Engineer: The target is an acylphosphatase-like domain-containing protein from Hyphomicrobiales, and the binder is a nanobody. Where do they meet?

Target: MHNHYSTDVEGGAPVRRRYAISGRLEVASYLEFVAERARWLDIRGWVSADGSAVTLVAAGPEALVGALEMACTLGPLEALVETIEAVDEAGPVGNGFEVRGGVSR

Starting nanobody: ELQLVESGGGLVQAGGSLTVSCAASGRTSNINTMGWSRQAPGKERELVAGINDSGMTLYADSVKGRFTISRDNAKNTLYLQMNSLKPEDTAMYYCAAALRDGRSGSSYKALLYWGQGTQVTVSG

In silico complex, binder last:
């Protein structure tokens, strides 16, 4: 058994997680920070904001999604994350990772 | 309640090495991520390094190859080994931990805790 796709090595079973991130955030730079990290980790999904409330949907191997969560929690230079709420979801996610703007609804 | 206490900061010459430590106590079960951030005078806090419960690490570009984050789960202690130190590394170094505080099987809430910091000063 020499499977080159071992999920133990590459971070476990696929998951899809939705995050609600709150804190003192500079939203535009925070969304860019998240997207950059997600693309480096080859994570699919999207990030958006409604005012200062950030929503992130991330799909990929569990440990890599966890690494993205770690980056989002510890934050970029100008952010102070206070809480992250997370829930696993089912369903398809498109290819790639996109920023869905900081437009308030 | 989770408590984080940093130690090991001090004065060191440029090119030197230093290890800072962070001891976690209290509610230490379910820590899913730990990390180090730093804040130099007049600057915003920046993420330096992180490590999660599966052992995955990340580093700021400015410290890659020079700093190593590690965690001793038996002692609930986080370390940052800093080599090839530069004056630009001078900062207060803060330990952070995210405690998973969830109730339902598919959902959770992560609460972020910070320590008080330990000063690292690089001269020369």
């Amino acid at each position: 058994m020499h499977n080159h796709y071992s999920t133990d090595v590459e971070g476990g079973a696929p998951v899809r997680r939705r995050y609600a991130i709150s804190g003192r955030l500079e939203v535009a730079s925070y969304l860019e920070f998240v997207a950059e990290r997600a693309r480096w980790l080859d994570i699919r999904g999207w990030v958006s904001a409604d005012g200062s409330a950030v929503t992130l949907v991330a799909a990929g191997p569990e440990a890599l999604v966890g690494a993205l969560e770690m980056a989002c929690t510890l934050g970029p230079l100008e952010a102070l994350v206070e809480t992250i709420e997370a829930v696993d979801e089912a369903g398809p996610v498109g290819n790639g990772f996109e920023v869905r703007g900081g437009v308030s609804r | 309640e989770l408590q984080l206490v940093e130690s090991g900061g001090g004065l060191v010459q440029a090119g030197g090495s230093l290890t800072v430590s962070c001891a976690a106590s209290g509610r230490t079960s379910n820590i899913n991520t730990m990390g180090w951030s730093r804040q130099a005078p007049g600057k915003e806090r920046e993420l330096v390094a992180g490590i999660n419960d599966s052992g995955m690490t990340l580093y700021a570009d400015s410290v890659k190859g020079r700093f190593t984050i590690s965690r001793d789960n038996a002692k609930n202690t986080l370390y940052l080994q800093m080599n090839s130190l530069k004056p630009e590394d001078t900062a207060m170094y803060y330990c952070a931990a995210a405690l998973r505080d969830g109730r339902s099987g598919s959902s959770y809430k992560a609460l972020l805790y910070w320590g008080q910091g330990t000063q690292v000063t690089v001269s020369g």

Analyst: Numbering sequentially along each chain, the site mainly spans the target's helix from Ala63 to Leu74, the following loop, and the strand from Leu80 to Asp88. All structures and binding outcomes here are computed, not measured.

Engineer: What happens to affinity when the binder's Thr33 goes to Ile and Leu111 to Thr?

Analyst: Predicted affinity rises. In CDR1, Thr33 rests only against target Met70, whereas Ile also reaches Glu69, Thr73 and Leu74. In CDR3, either side chain at 111 meets target Thr83. Broader nonpolar coverage of the helix is a plausible cause, though the replacements come together. Both carry forward.

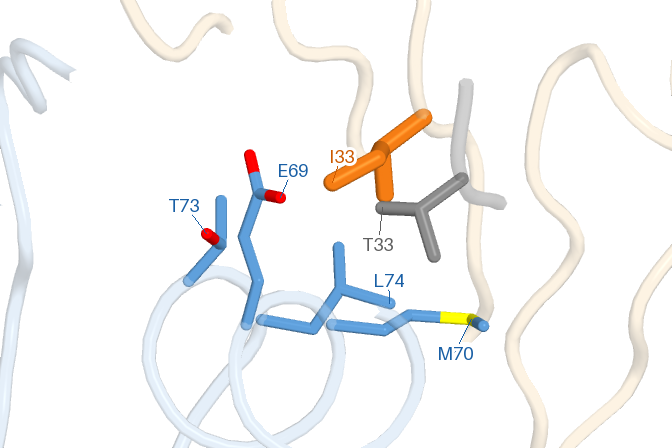
Thr33 to Ile, with the old side chain gray, the new one orange, and target Glu69, Met70, Thr73 and Leu74 blue. In every panel, a dashed line is a polar contact in that particular model; the discussion ignores those that don't recur across predictions.

Engineer: Say we change Ile33 to Thr and Asn52 to Asp. Gain, loss, or no real change?

Analyst: A large predicted loss. Position 33 retreats to target Met70 alone, and Asp52 in CDR2 only grazes that methionine, which Asn lay against. Reduced coverage and a charge beside a nonpolar side chain may both cost.

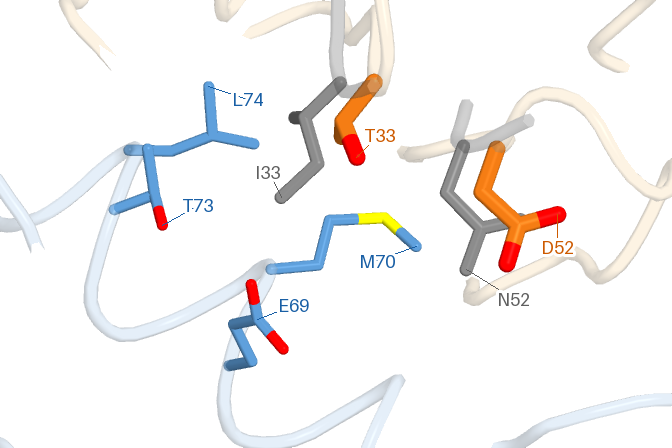
Ile33 to Thr and Asn52 to Asp, with target Glu69, Met70, Thr73 and Leu74.

Engineer: Does Tyr108 to Phe with Leu112 to His impair binding?

Analyst: Yes, modelled binding is badly impaired. Phe108 in CDR3 lies against the target but loses tyrosine's hydrogen bond to Glu69 and its backbone bond with Ala86. His112 bonds to the backbone of target Thr73 but gives up backbone pairing with Glu82. CDR3 probably holds the strand less well.

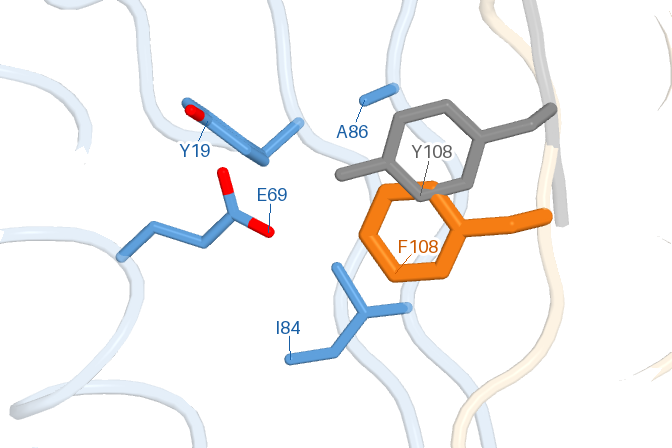
Tyr108 to Phe, with target Tyr19, Glu69, Ile84 and Ala86.

Engineer: Is the mutant with Met56 to Phe and Thr111 to Leu an improvement?

Analyst: No, a predicted regression. Flexible Met56 in CDR2 spreads over target Val9, Ala63, Gly66, Ala67 and Met70, while the rigid ring keeps only Ala63. Leu111 also sits more loosely against target Thr83, so either replacement could be responsible.

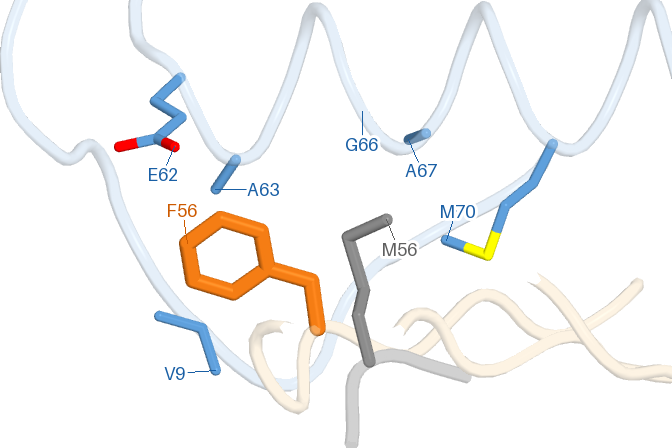
Met56 to Phe, with target Val9, Glu62, Ala63, Gly66, Ala67 and Met70.

Engineer: How does binding shift, if at all, with Gly35 to Ala and Gly50 to Ala?

Analyst: It shifts sharply downward in the prediction. Ala35 in CDR1 meets target Leu74, but binder Ile33 loses that contact. Position 50 in CDR2 still only skims target Met70 and Leu74. These small changes hardly explain so large a drop.

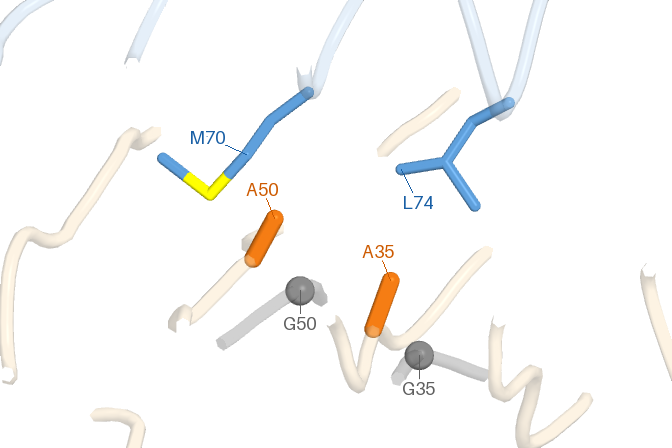
Gly50 to Ala and Gly35 to Ala, with target Met70 and Leu74.

Engineer: What happens to affinity with Ala98 to Asn and Lys109 to Tyr, both in CDR3?

Analyst: Computed affinity falls. Asn98 makes firmer contact with target Thr73, and Tyr109 keeps lysine's contacts with target Thr83 and Glu85. Removing a positive charge beside that glutamate may hurt, as may partly burying a polar amide.

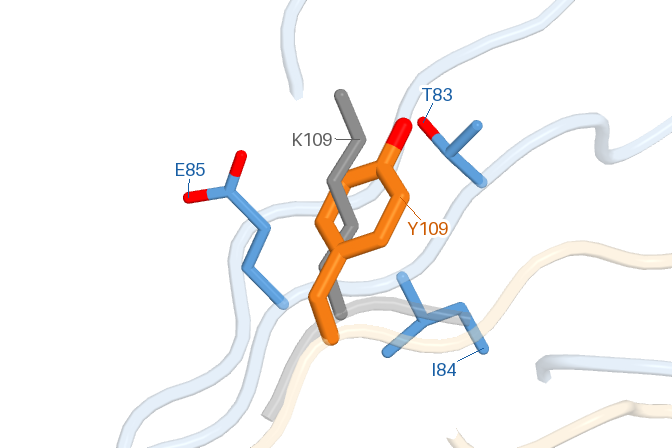
Lys109 to Tyr, with target Thr83, Ile84 and Glu85.

Engineer: Suppose we change Leu99 to Arg and Gly105 to Pro. Gain, loss, or neither?

Analyst: A predicted gain. Neither CDR3 position holds a lasting target contact before or after, but binder Arg100 gains a salt bridge to target Glu69 as other contacts rearrange. The effect may be indirect, perhaps through proline stiffening the loop. Both join the best design so far.

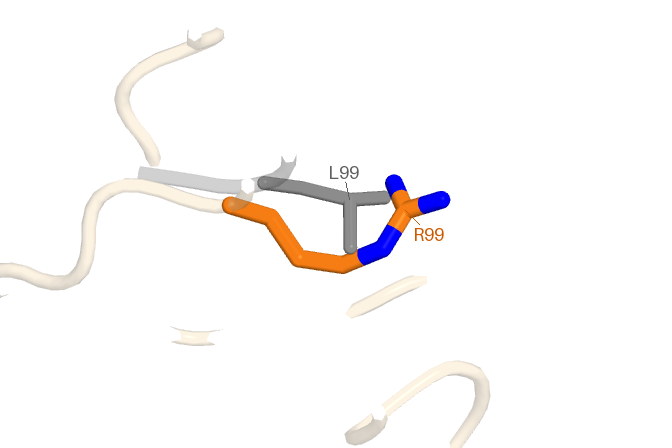
Leu99 to Arg, with no target residue near enough to draw.

Engineer: Does Ile33 to Asn with Met56 to Phe impair binding?

Analyst: Yes, predicted binding is impaired. Asn33 hydrogen-bonds to the backbone of target Gly66 and keeps Met70, but abandons Glu69, Thr73 and Leu74. Phe56 adds target Leu64 to Ala63 and Ala67. Those additions apparently cannot repay the lost helix coverage.

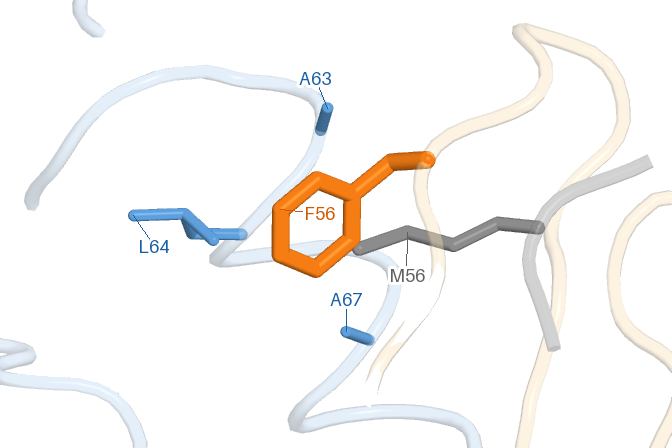
Met56 to Phe, with target Ala63, Leu64 and Ala67.

Engineer: Does Tyr108 to His with Leu112 to His represent an improvement?

Analyst: No, a large computed regression. His108 keeps the hydrogen bonds to target Glu69 and Ala86 but no longer nestles against Glu69. His112 keeps leucine's contacts and adds bonds to the backbone of target Thr73 and Val81, while binder Ile33 loses Thr73. Extra hydrogen bonds may not offset the cost of burying polar rings.

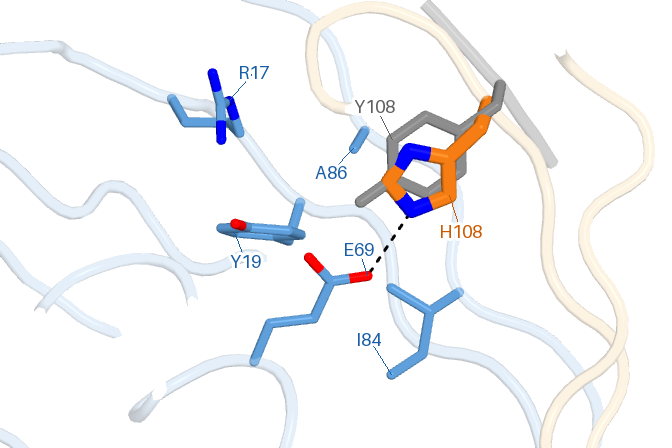
Tyr108 to His, with target Arg17, Tyr19, Glu69, Ile84 and Ala86.

Engineer: Can you tell me how binding shifts with Gly35 to Trp and Thr111 to His?

Analyst: It is predicted to shift far downward. Trp35 reaches target Thr73 and Leu74, but binder Ile33 loses target Glu69 and Leu74, suggesting that the bulky ring disturbs its neighbor. His111 loses threonine's faint contact with target Glu82 and Thr83.

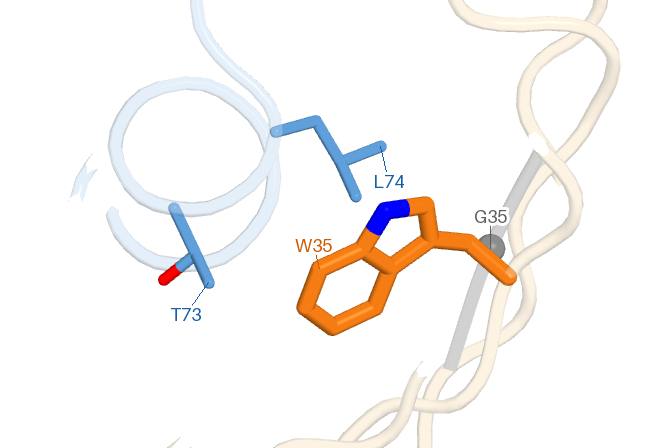
Gly35 to Trp, with target Thr73 and Leu74.

Engineer: What happens to affinity when Ile33 goes to Trp and Ser106 to Tyr?

Analyst: Modelled affinity falls steeply. Trp33 keeps target Met70, Thr73 and Leu74 but loses Glu69, and binder Arg100 loses its salt bridge there. Tyr106 in CDR3 preserves serine's backbone pairing with target Asp88. An oversized residue at 33 is the likelier cause, though it isn't isolated.

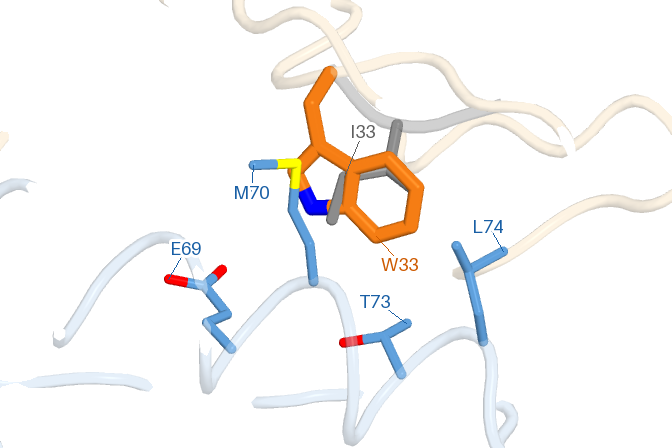
Ile33 to Trp, with target Glu69, Met70, Thr73 and Leu74.

Engineer: Say we introduce Lys109 to Asn and Leu112 to Lys. Gain, loss, or no real change?

Analyst: A heavy predicted loss. Asn109 only brushes the strand where lysine lay along target Thr83 and Glu85. Lys112 bonds to the backbone of target Thr73 but loses Val81 and the pairing with Glu82. Binder Arg100's salt bridge goes too. Both replacements seem to loosen CDR3.

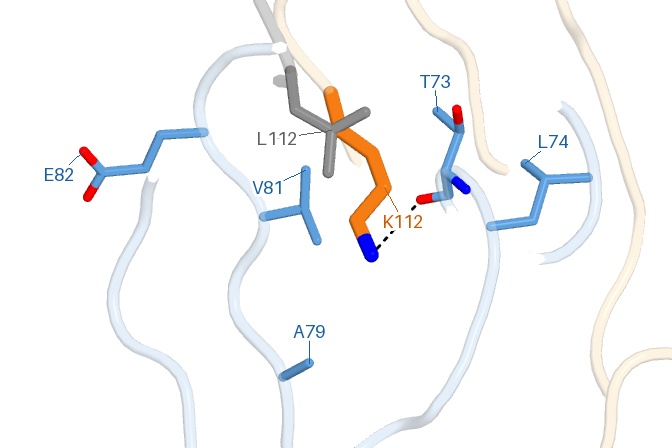
Leu112 to Lys, with target Thr73, Leu74, Ala79, Val81 and Glu82.

Engineer: Does Asn32 to His with Ser54 to Gly impair binding?

Analyst: No, predicted binding stays about the same. His32 in CDR1 hydrogen-bonds to target Glu69, which Asn only grazed, and position 54 in CDR2 has no stable contact either way. The new bond may simply replace one to water. Neither replacement is kept.

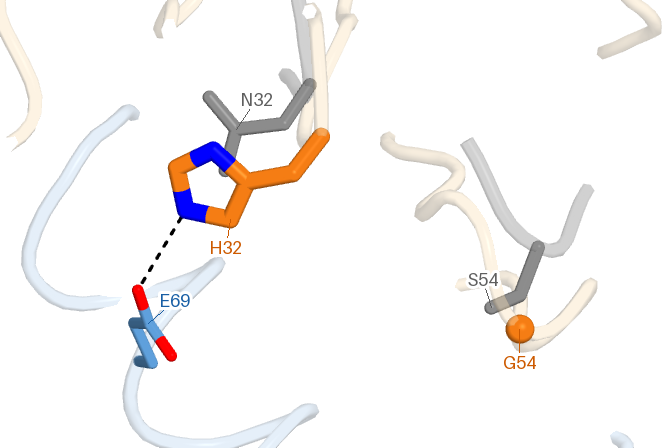
Asn32 to His and Ser54 to Gly, with target Glu69.

Engineer: Is Ser29 to Phe with Asn32 to His an improvement?

Analyst: No, computed binding is about level. His32 again bonds to target Glu69, while binder Arg100 loses its bridge to it. Position 29 in CDR1 finds no lasting partner as Ser or Phe. The best design so far stands.

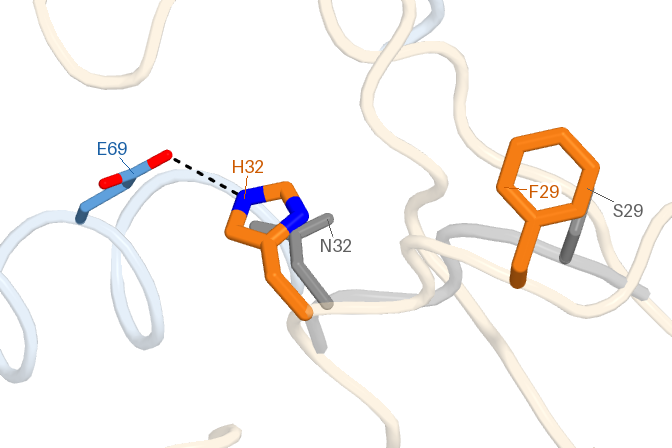
Asn32 to His and Ser29 to Phe, with target Glu69.

Engineer: How does binding shift, if at all, with Gly35 to Leu and Leu112 to Thr?

Analyst: It shifts upward in the prediction. Leu35 settles against target Met70 and Thr73, and binder Ser37 and Arg45 pick up target Leu74, although binder Ile33 loses target Thr73 and Leu74. Thr112 leaves target Thr73 but keeps the Glu82 pairing and adds hydrogen bonds to the backbone of Val81 and Glu82. A small hydroxyl side chain may suit that strand edge, but the credit can't be divided. Both carry forward.

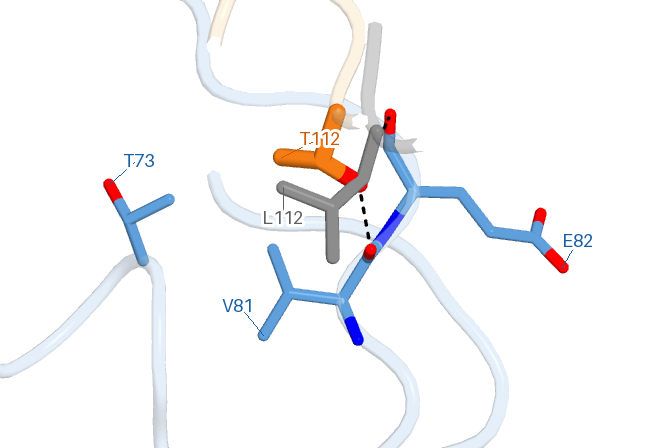
Leu112 to Thr, with target Thr73, Val81 and Glu82.

Engineer: What happens to affinity with Leu35 to Gly and Gly102 to Tyr?

Analyst: Predicted affinity rises. The binder shifts its pose, Gly35 merely skims target Leu74, and binder Ser37 and Arg45 release it. Binder Ile33 regains target Thr73 and Leu74. Position 102 in CDR3 has no persistent target contact before or after, so any effect of tyrosine is probably indirect. Both are kept.

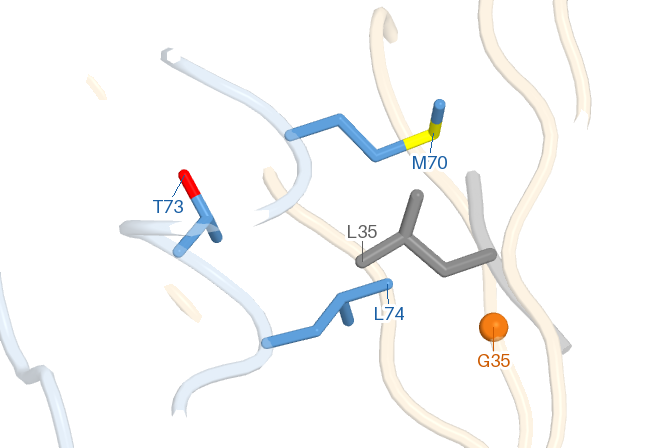
Leu35 to Gly, with target Met70, Thr73 and Leu74.

Engineer: Which design is best overall?

Analyst: This one: ELQLVESGGGLVQAGGSLTVSCAASGRTSNINIMGWSRQAPGKERELVAGINDSGMTLYADSVKGRFTISRDNAKNTLYLQMNSLKPEDTAMYYCAAARRDYRSPSSYKATTYWGQGTQVTVSG

It differs from the start by Thr33 to Ile, Leu99 to Arg, Gly102 to Tyr, Gly105 to Pro, Leu111 to Thr and Leu112 to Thr. Its predicted binding is far better, and its interface is confidently modelled.

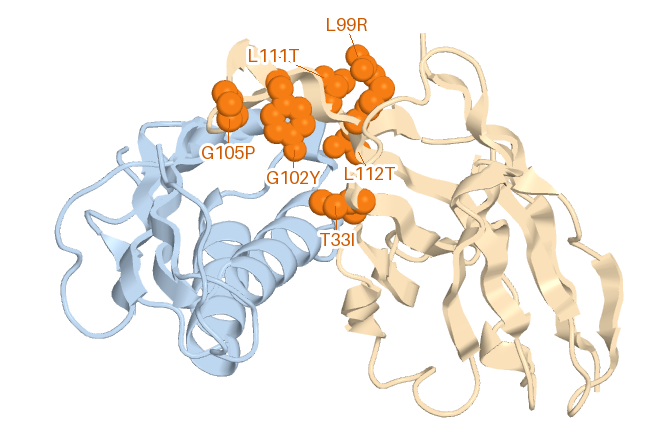
The final complex, with the target pale blue, the binder pale orange, and side chains that differ from the start as orange spheres.

Engineer: So what does this target want from a binder?

Analyst: Every mutant pairs two replacements, so preferences at single positions are inferences. On the target's helix, the predictions favor medium-sized nonpolar side chains: binder Ile33 across target Glu69, Met70, Thr73 and Leu74, supported by binder Leu47, Met56 and Leu58. Gly35 appears to leave Ile33 room, though Leu is workable there too. Target Glu69 takes a hydrogen bond from binder Tyr108 and a salt bridge from Arg100.

Along the strand, they favor backbone pairing from binder 106, 108, 110 and 112 to target Asp88, Ala86, Ile84 and Glu82. That goes with Tyr at 108, Thr or Leu at 112, and positive Lys109 and Arg103 beside target Glu85.

They disfavor mutants with Thr, Asn or Trp at binder 33, Ala or Trp at 35, Ala at 50, Asp at 52, Phe at 56, Phe or His at 108, Asn or Tyr at 109, and His or Lys at 112. An added hydrogen bond alone is a poor guide: preserve the helix coverage and strand pairing first.